The site on this target, an HTH rpiR-type domain-containing protein from Rhizobium, posed a problem of mixed chemistry. Aromatic and aliphatic side chains lay beside glutamates and an asparagine, so a binder had to cover greasy surface without leaving polar groups cut off from both water and partners.

Target sequence: MIDISARRTAPHNYHHLNQLIASGQLDFPDQLRQVARFALANPEIVAFESSKTLATLCGVSPTSVSRFVRHVGFKDFREMKVLFQSRLREMAGPEAFSLAL

Starting minibinder, 76 residues: MEELRELWRIFSKRYARIIRRKKEKGVDPEVEARVRSILRELAIALASDDPELWEEAEEDGRKALKYLEENFKDFN

Computed backbone of the complex, before any changes:
């Protein structure tokens, strides 16, 4: 595989991924944007469902999910899943949203 | 923990059904919001190593399931 098109340092965490997308540094064709939008809005699904289920819920092919995973810089779906599980653990902490407390 | 995973399976299956219906003809937004909320709580508990979170999510999941089944046709 030619590495030139792969800016392939995966995001460090959910917030880094969100920031890359929000700033336009990470951009997507339409089908991959559907996956991005759904995943950021539904971290619980990414964390605990299969890539096939994610594809079905996004209305895209399983190949589109695989392309999204690679486009972002993850080695595979499991690496993305681990990142989203870490996000959910952050939300479990009493200080997850220091907004109300 | 085993009940927590079963509640996850129930609500994730219902959520998939809700998304499908929403694409076709819309869904009561309260049903969608409640299912999304409980899925998030269940997932946070599943990701944690905290038995108090597991127990709380299990109780909240049981209550939500009963409430939704009794009050909203779109949930079933």
């Amino acid at each position: 595989m030619i590495d030139i098109s792969a800016r392939r340092t995966a995001p460090h965490n959910y917030h880094h991924l969100n920031q890359l997308i929000a700033s336009g540094q990470l951009d997507f064709p339409d089908q991959l944007r559907q996956v991005a939008r759904f995943a950021l809005a539904n971290p619980e699904i990414v964390a605990f469902e299969s890539s096939k289920t994610l594809a079905t819920l996004c209305g895209v092919s399983p190949t589109s999910v695989s392309r999204f995973v690679r486009h972002v810089g993850f080695k595979d779906f499991r690496e993305m899943k681990v990142l989203f599980q870490s996000r959910l653990r952050e939300m479990a902490g009493p200080e997850a949203f220091s907004l109300a407390l | 923990m085993e009940e927590l995973r079963e509640l996850w399976r129930i609500f994730s299956k219902r959520y998939a059904r809700i998304i499908r219906r929403k694409k076709e003809k819309g869904v009561d937004p309260e049903v969608e919001a409640r299912v999304r909320s409980i899925l998030r709580e269940l997932a946070i508990a599943l990701a944690s190593d905290d038995p108090e979170l597991w127990e709380e999510a299990e109780e909240d999941g049981r209550k939500a399931l009963k409430y939704l089944e009794e009050n909203f046709k779109d949930f079933n």

All structures here were computed rather than measured, so every effect on binding is a prediction.

At the start, binder helix 1 lay against target Glu44, Ile45, Phe48, Glu49 and Leu57. Helix 2 ran from target Ala41 and Asn42 across Glu44 and Phe48 to Leu88, Met91 and Ala92, and helix 3 touched target Ala92. A script chose the edits, making each candidate from the best design so far, called the parent.

## Candidate 1

Benchmarked against the parent, the p.Ala43Trp variant ranked far lower for predicted binding. Binder Ala43, on helix 2, had nestled against target Glu44, Phe48 and Leu88. With tryptophan there, the binder could not be placed reliably. A space that fitted a methyl group probably had no room for an indole.

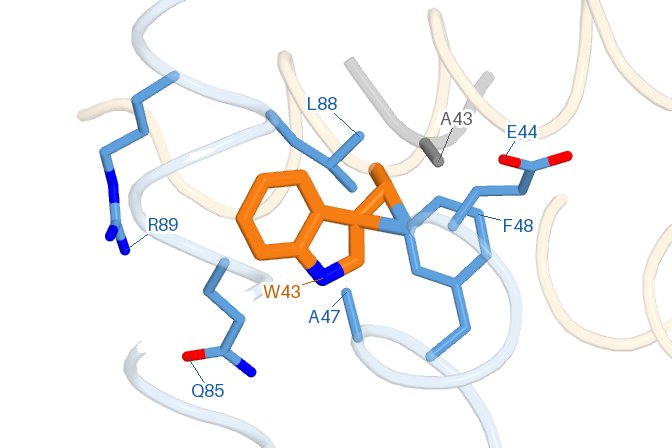
The p.Ala43Trp site, with the old side chain gray, the new one orange, and target residues including Glu44, Phe48 and Leu88 blue. Each close-up shows one of several predicted models, with close polar atoms joined by dashes; the discussion ignores those that don't recur across predictions.

## Candidate 2

Scored p.Arg40Val with p.Ala43Tyr. Predicted verdict: a large loss. On helix 2, binder Arg40 had formed a salt bridge with target Glu44, hydrogen-bonded to the target Ala41 backbone and rested on target Met91. Valine could supply neither polar interaction, and tyrosine again put a ring at position 43. No dependable complex emerged, and either edit could have been responsible.

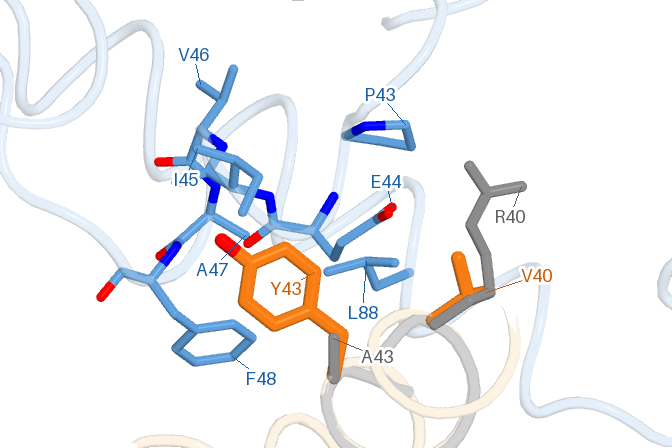
The p.Arg40Val and p.Ala43Tyr variant laid onto the parent's pose, near target Glu44, Phe48 and Leu88.

## Candidate 3

Against the parent, p.Ala16Pro likely lost on binding, as modelled. Binder Ala16 had only grazed target Leu57, yet the variant's placement became uncertain. Proline lacks the backbone NH that a helix uses for hydrogen bonding, so it may have distorted helix 1.

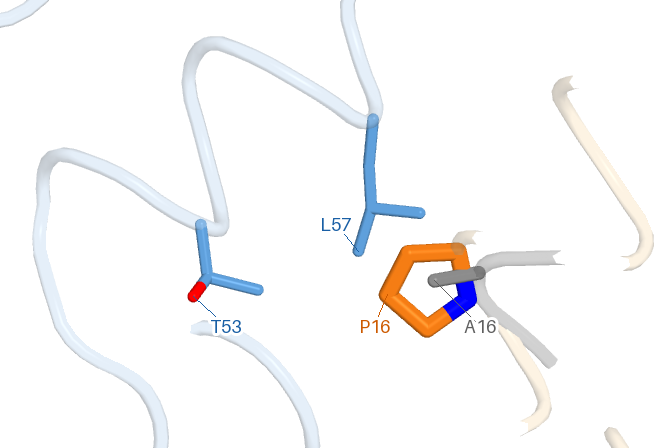
The p.Ala16Pro site beside target Thr53 and Leu57.

## Candidate 4

p.Leu39Phe with p.Ala47Asn vs. the parent (predicted binding): advantage to the parent. On helix 2, binder Leu39 had brushed target Glu44, while binder Ala47 had sat against target Phe48 and Leu88. The variant had no trustworthy binding mode. A polar amide against those hydrophobic residues was one plausible cause, and added bulk at position 39 another.

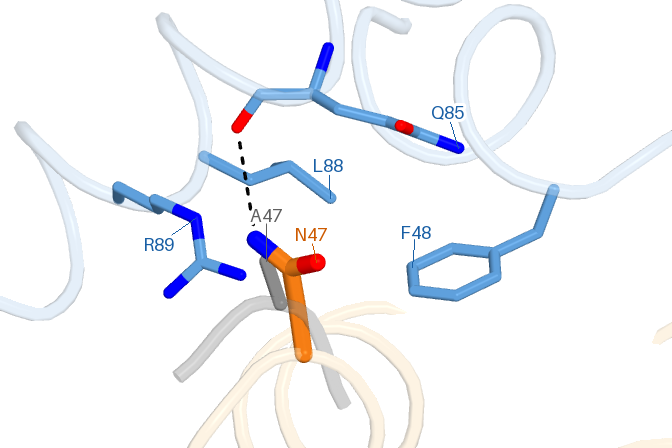
The p.Ala47Asn site among target Phe48, Gln85, Leu88 and Arg89.

## Candidate 5

Together, p.Lys23Leu and p.Ile44Lys probably impaired binding, by a large computed margin. Binder Lys23, on helix 1, had skimmed target Thr56 and Gly59, whereas binder Ile44, on helix 2, had covered target Met91 and Ala92. The variant's position was left unresolved. A charge on that nonpolar patch seemed the likelier cause, though the edits were not separated.

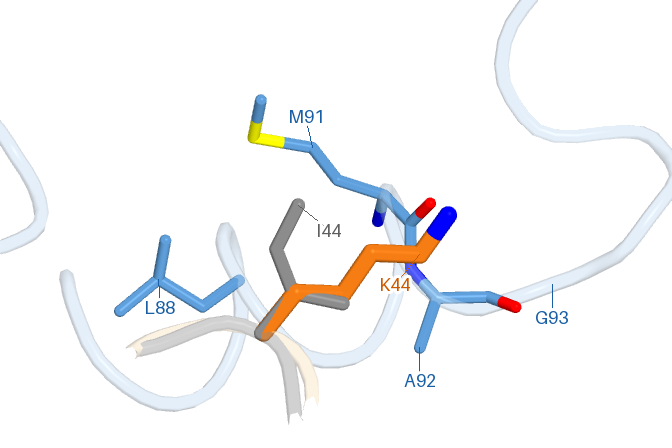
The p.Ile44Lys site, with the variant laid onto the parent's pose beside target Leu88, Met91 and Ala92.

## Candidate 6

The verdict on p.Trp8Phe was improved predicted binding. Binder Trp8, on helix 1, had lain against target Glu44, Phe48 and Glu49 and hydrogen-bonded to Glu49. Phenylalanine gave up the bond but kept the packing. Elsewhere, binder Ile19 gained contact with target Phe38, and binder Leu39 settled onto target Glu44. The smaller ring may have let the helices seat more closely. This candidate became the parent.

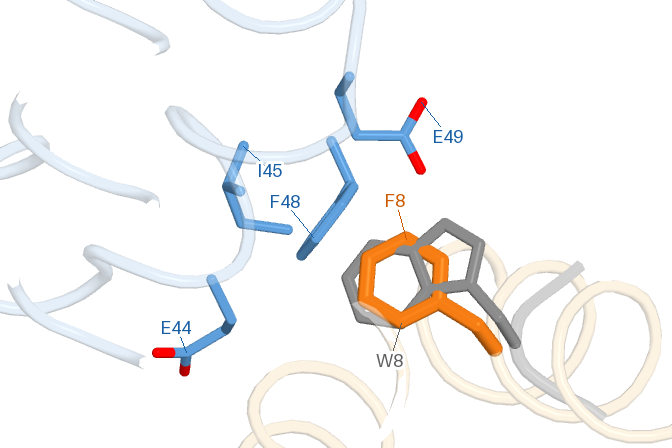
The p.Trp8Phe site with target Glu44, Ile45, Phe48 and Glu49.

## Candidate 7

Benchmarked against the new parent, the variant with p.Arg36Leu and p.Arg40Met ranked far lower for modelled binding. Both helix 2 arginines had hydrogen-bonded to the target Ala41 backbone. Binder Arg36 had also bonded to target Asn42, and binder Arg40 had paired with target Glu44. No convincing complex formed, presumably because nonpolar replacements could not sustain this network. The share due to each edit stayed unknown.

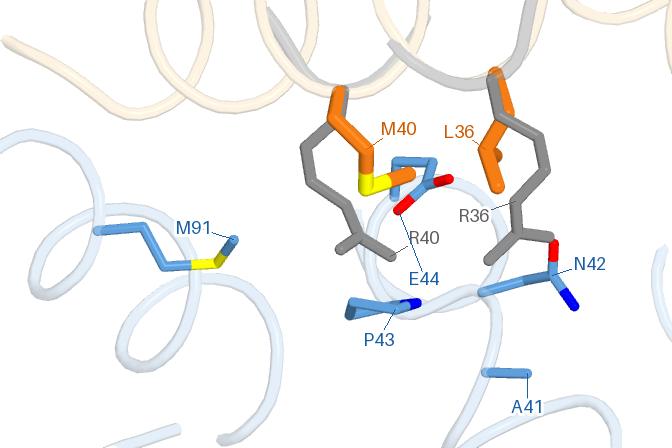
The p.Arg36Leu and p.Arg40Met variant superposed on the parent's pose, with target Ala41, Asn42, Glu44 and Met91.

## Candidate 8

Scored p.Ala16Asn with p.Leu46Ile. Computed verdict: a large loss. Binder Ala16 had been in marginal contact with target Leu57, and binder Leu46, on helix 2, had leaned on target Phe48. The variant could not be positioned with confidence. Asparagine is a poor helix former, and isoleucine branches closer to the backbone than leucine, so either a weakened helix or a spoiled fit might have been to blame.

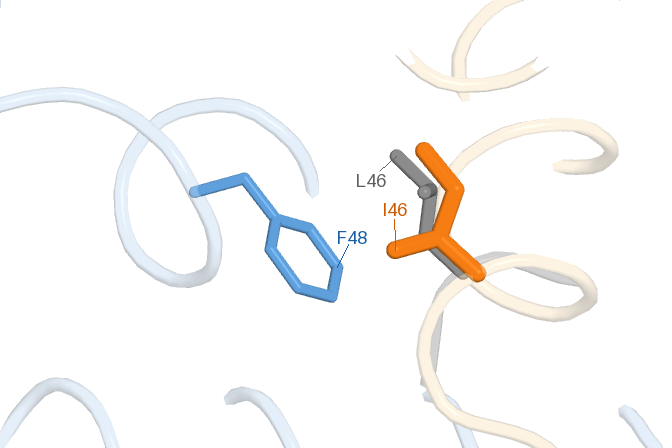
The p.Leu46Ile site beside target Phe48, with the variant laid onto the parent's pose.

## Candidate 9

Against the parent, p.Arg5Lys likely tied on predicted binding. Neither side chain at this helix 1 position held a lasting contact with the target, and the positive charge was conserved, which probably explained the tie. The edit was not kept.

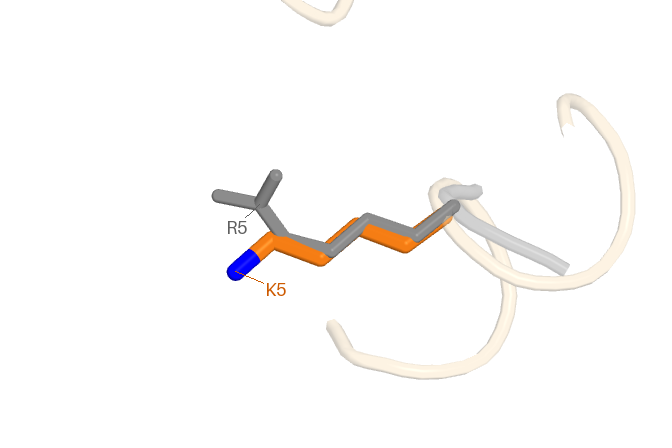
The p.Arg5Lys site, with no target residue close enough to draw.

## Candidate 10

p.Asp60Asn vs. the parent (predicted binding): advantage to the variant. Binder position 60, on helix 3, had no persistent target contact before or after, so the contacts did not explain the gain. Removing a negative charge might have suited a site bearing glutamates, but that was conjecture. The edit joined p.Trp8Phe in the parent.

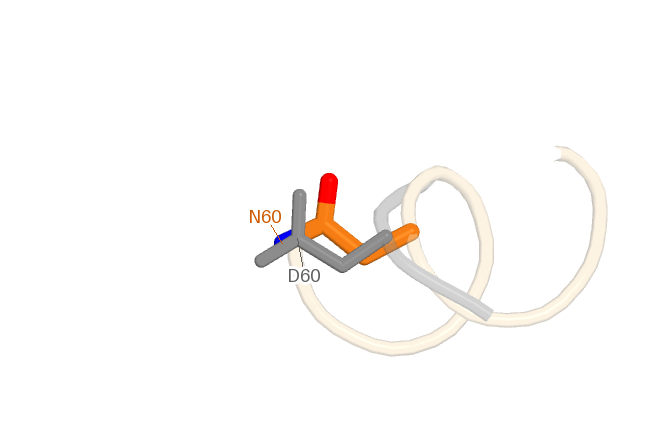
The p.Asp60Asn site, with no target residue in drawing range.

## Candidate 11

The pair p.Lys23Ser and p.Ile44Lys probably impaired binding, and the predicted drop was large. Binder Lys23 had lightly touched target Leu57 and Gly59, while binder Ile44 had fitted against target Leu88, Met91 and Ala92. No reliable arrangement was found. Both candidates carrying Lys44 had now fared badly with different partners at position 23, which pointed to the lysine without isolating it.

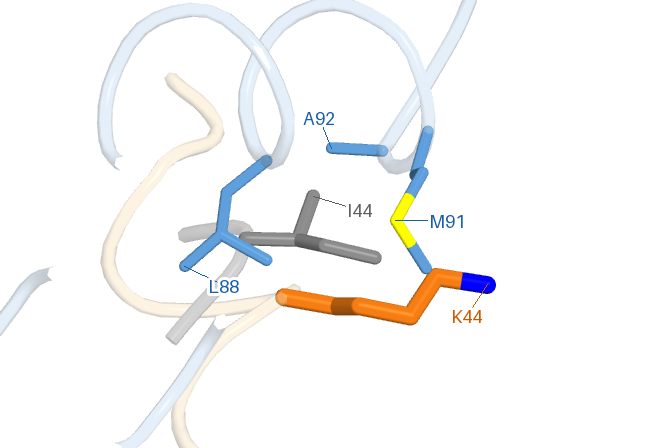
The p.Ile44Lys site facing target Leu88, Met91 and Ala92.

## Candidate 12

The verdict on p.Tyr15Ser was reduced binding in the model. Binder Tyr15, on helix 1, had hydrogen-bonded to target Asn42 and lain across target Asn42 and Ile45. Serine kept a hydroxyl but made no stable contact, apparently being too short to span the gap. Binder Ala47 picked up contact with target Leu88, which did not make up the loss.

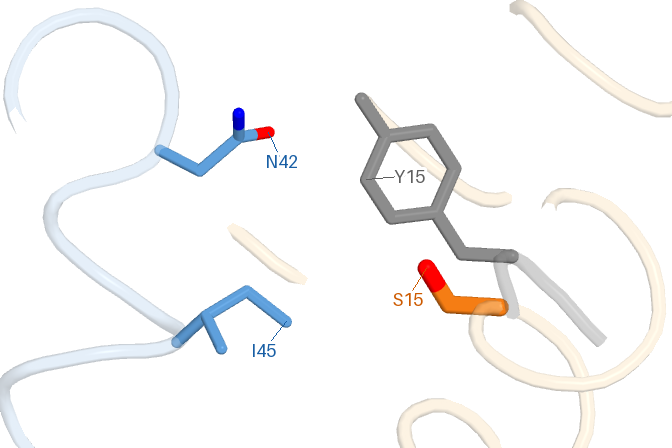
The p.Tyr15Ser site with target Asn42 and Ile45.

## Candidate 13

Benchmarked against the parent, the p.Ala33Lys variant ranked about equally for predicted binding. Neither residue at this helix 2 position engaged the target consistently, so the lysine was probably accommodated in solvent. The parent kept its alanine.

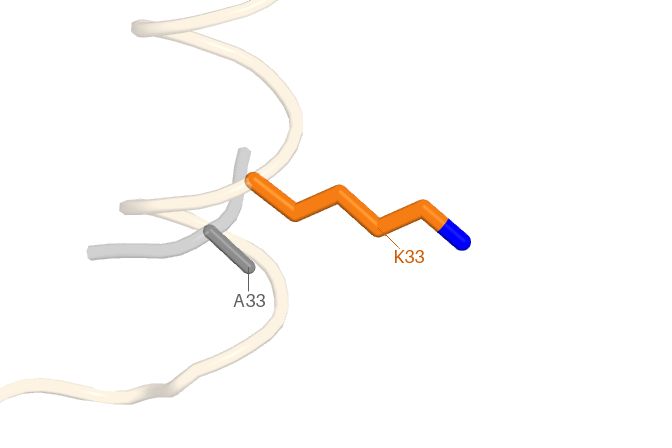
The p.Ala33Lys site, with no target residue near enough to show.

## Candidate 14

Scored p.Phe8His. Predicted verdict: a loss. Binder Phe8 had packed against target Phe48 and Glu49, and histidine retained only Phe48. Elsewhere, binder Tyr15 lost its hydrogen bond to target Asn42, while binder Ile19 and Arg40 came away from target Phe38 and Met91, respectively. A new salt bridge from binder Arg36 to target Glu44 and new packing by binder Tyr15 and Ala47 did not compensate. The smaller, more polar ring seemed to shift how the binder sat.

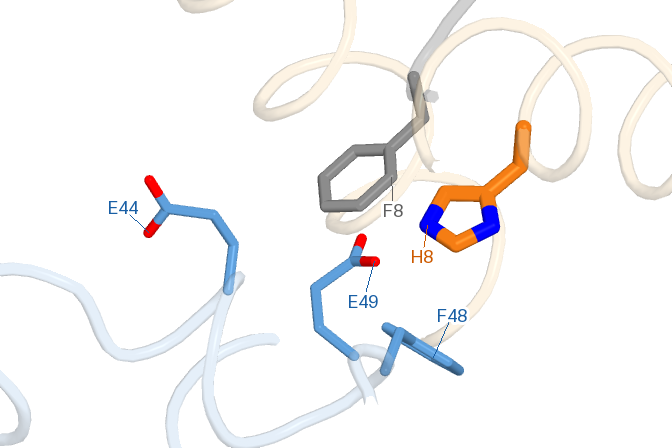
The p.Phe8His site with target Glu44, Phe48 and Glu49.

## Candidate 15

Against the parent, p.Ser12Glu with p.Leu46Ala likely lost on binding, by a wide computed margin. Binder Ser12, on helix 1, had hydrogen-bonded to target Glu49, and binder Leu46 had helped cover target Phe48. The variant gave no credible bound structure. Glutamate probably faced a like charge, while alanine would have left the ring less covered. The two effects could not be told apart.

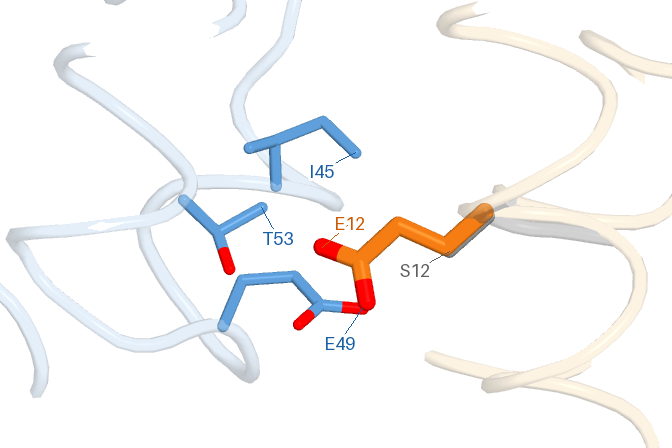
The p.Ser12Glu site, with the variant superposed on the parent's pose near target Ile45, Glu49 and Thr53.

## Candidate 16

p.Arg36Gln with p.Glu56Gln vs. the parent (predicted binding): advantage to the variant. Binder Gln36 preserved arginine's hydrogen bonds to the target Ala41 backbone and Asn42, and also bonded to target Glu44. On helix 3, binder Gln56 lay against target Phe97, whereas the glutamate had held no regular contact. Binder Lys23 also gained a hydrogen bond to the target Leu57 backbone. Position 36 thus appeared to need hydrogen bonding more than charge, although neither edit could be credited alone. Both were carried forward.

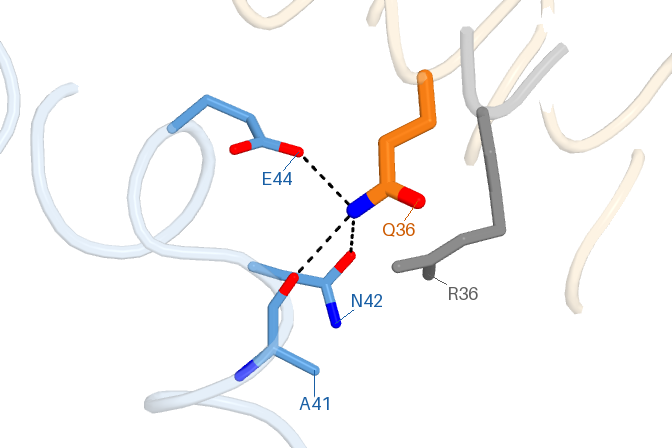
The p.Arg36Gln site with target Ala41, Asn42 and Glu44.

## Candidate 17

p.Ala16Ser probably made no real difference to predicted binding. Like alanine, serine at this helix 1 position only grazed target Leu57. A small side chain that preserved the backbone NH was apparently tolerated. The parent stayed as it was.

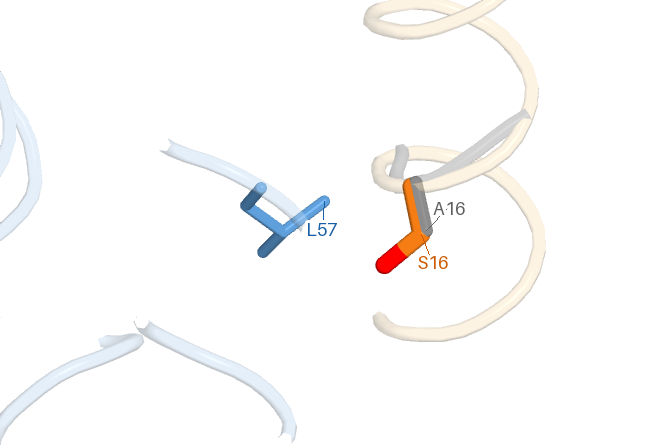
The p.Ala16Ser site beside target Leu57.

## The resulting design

The best design overall was candidate 16, carrying p.Trp8Phe, p.Arg36Gln, p.Glu56Gln and p.Asp60Asn. It ranked far above the start for predicted binding, and its interface was modelled with confidence.

Final sequence: MEELRELFRIFSKRYARIIRRKKEKGVDPEVEARVQSILRELAIALASDDPELWEQAEENGRKALKYLEENFKDFN

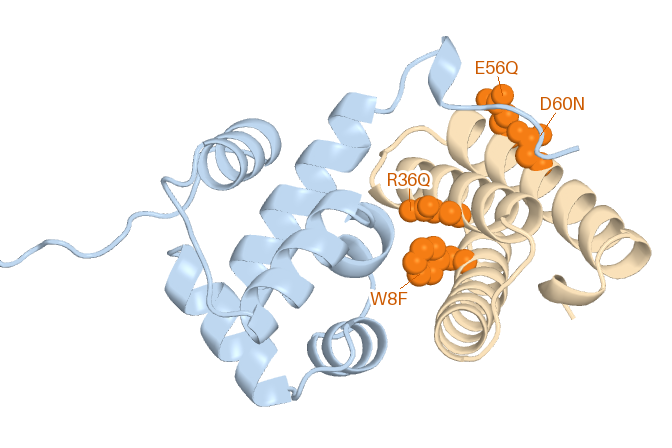
The whole final complex, with the target pale blue, the binder pale orange and side chains that differ from the start as orange spheres.

## What the predictions favored

The predictions favored close nonpolar packing around target Phe48, supplied by binder Phe8, Ala43, Leu46 and Ala47. Phenylalanine outranked both tryptophan and histidine at position 8, and alanine did far better than tryptophan at 43. Binder Ile44 extended the hydrophobic contact to target Leu88, Met91, Ala92 and Phe97, and binder Ile19 covered target Phe38 and Leu57.

They also favored partners for the target's polar groups: binder Ser12 for target Glu49, the long aromatic reach of binder Tyr15 for target Asn42, and binder Gln36 and Arg40 for target Glu44 and the Ala41 backbone. On helix 3, amides in place of acids accompanied gains, though only the edit at position 60 was tested alone.

The clearest things to avoid were a bulky ring at binder position 43, proline at 16, histidine at 8 and a short side chain at 15. On the weaker evidence of paired edits, the predictions also disfavored lysine at 44, glutamate at 12, asparagine at 47, replacing the leucine at 46, and nonpolar residues at 36 and 40.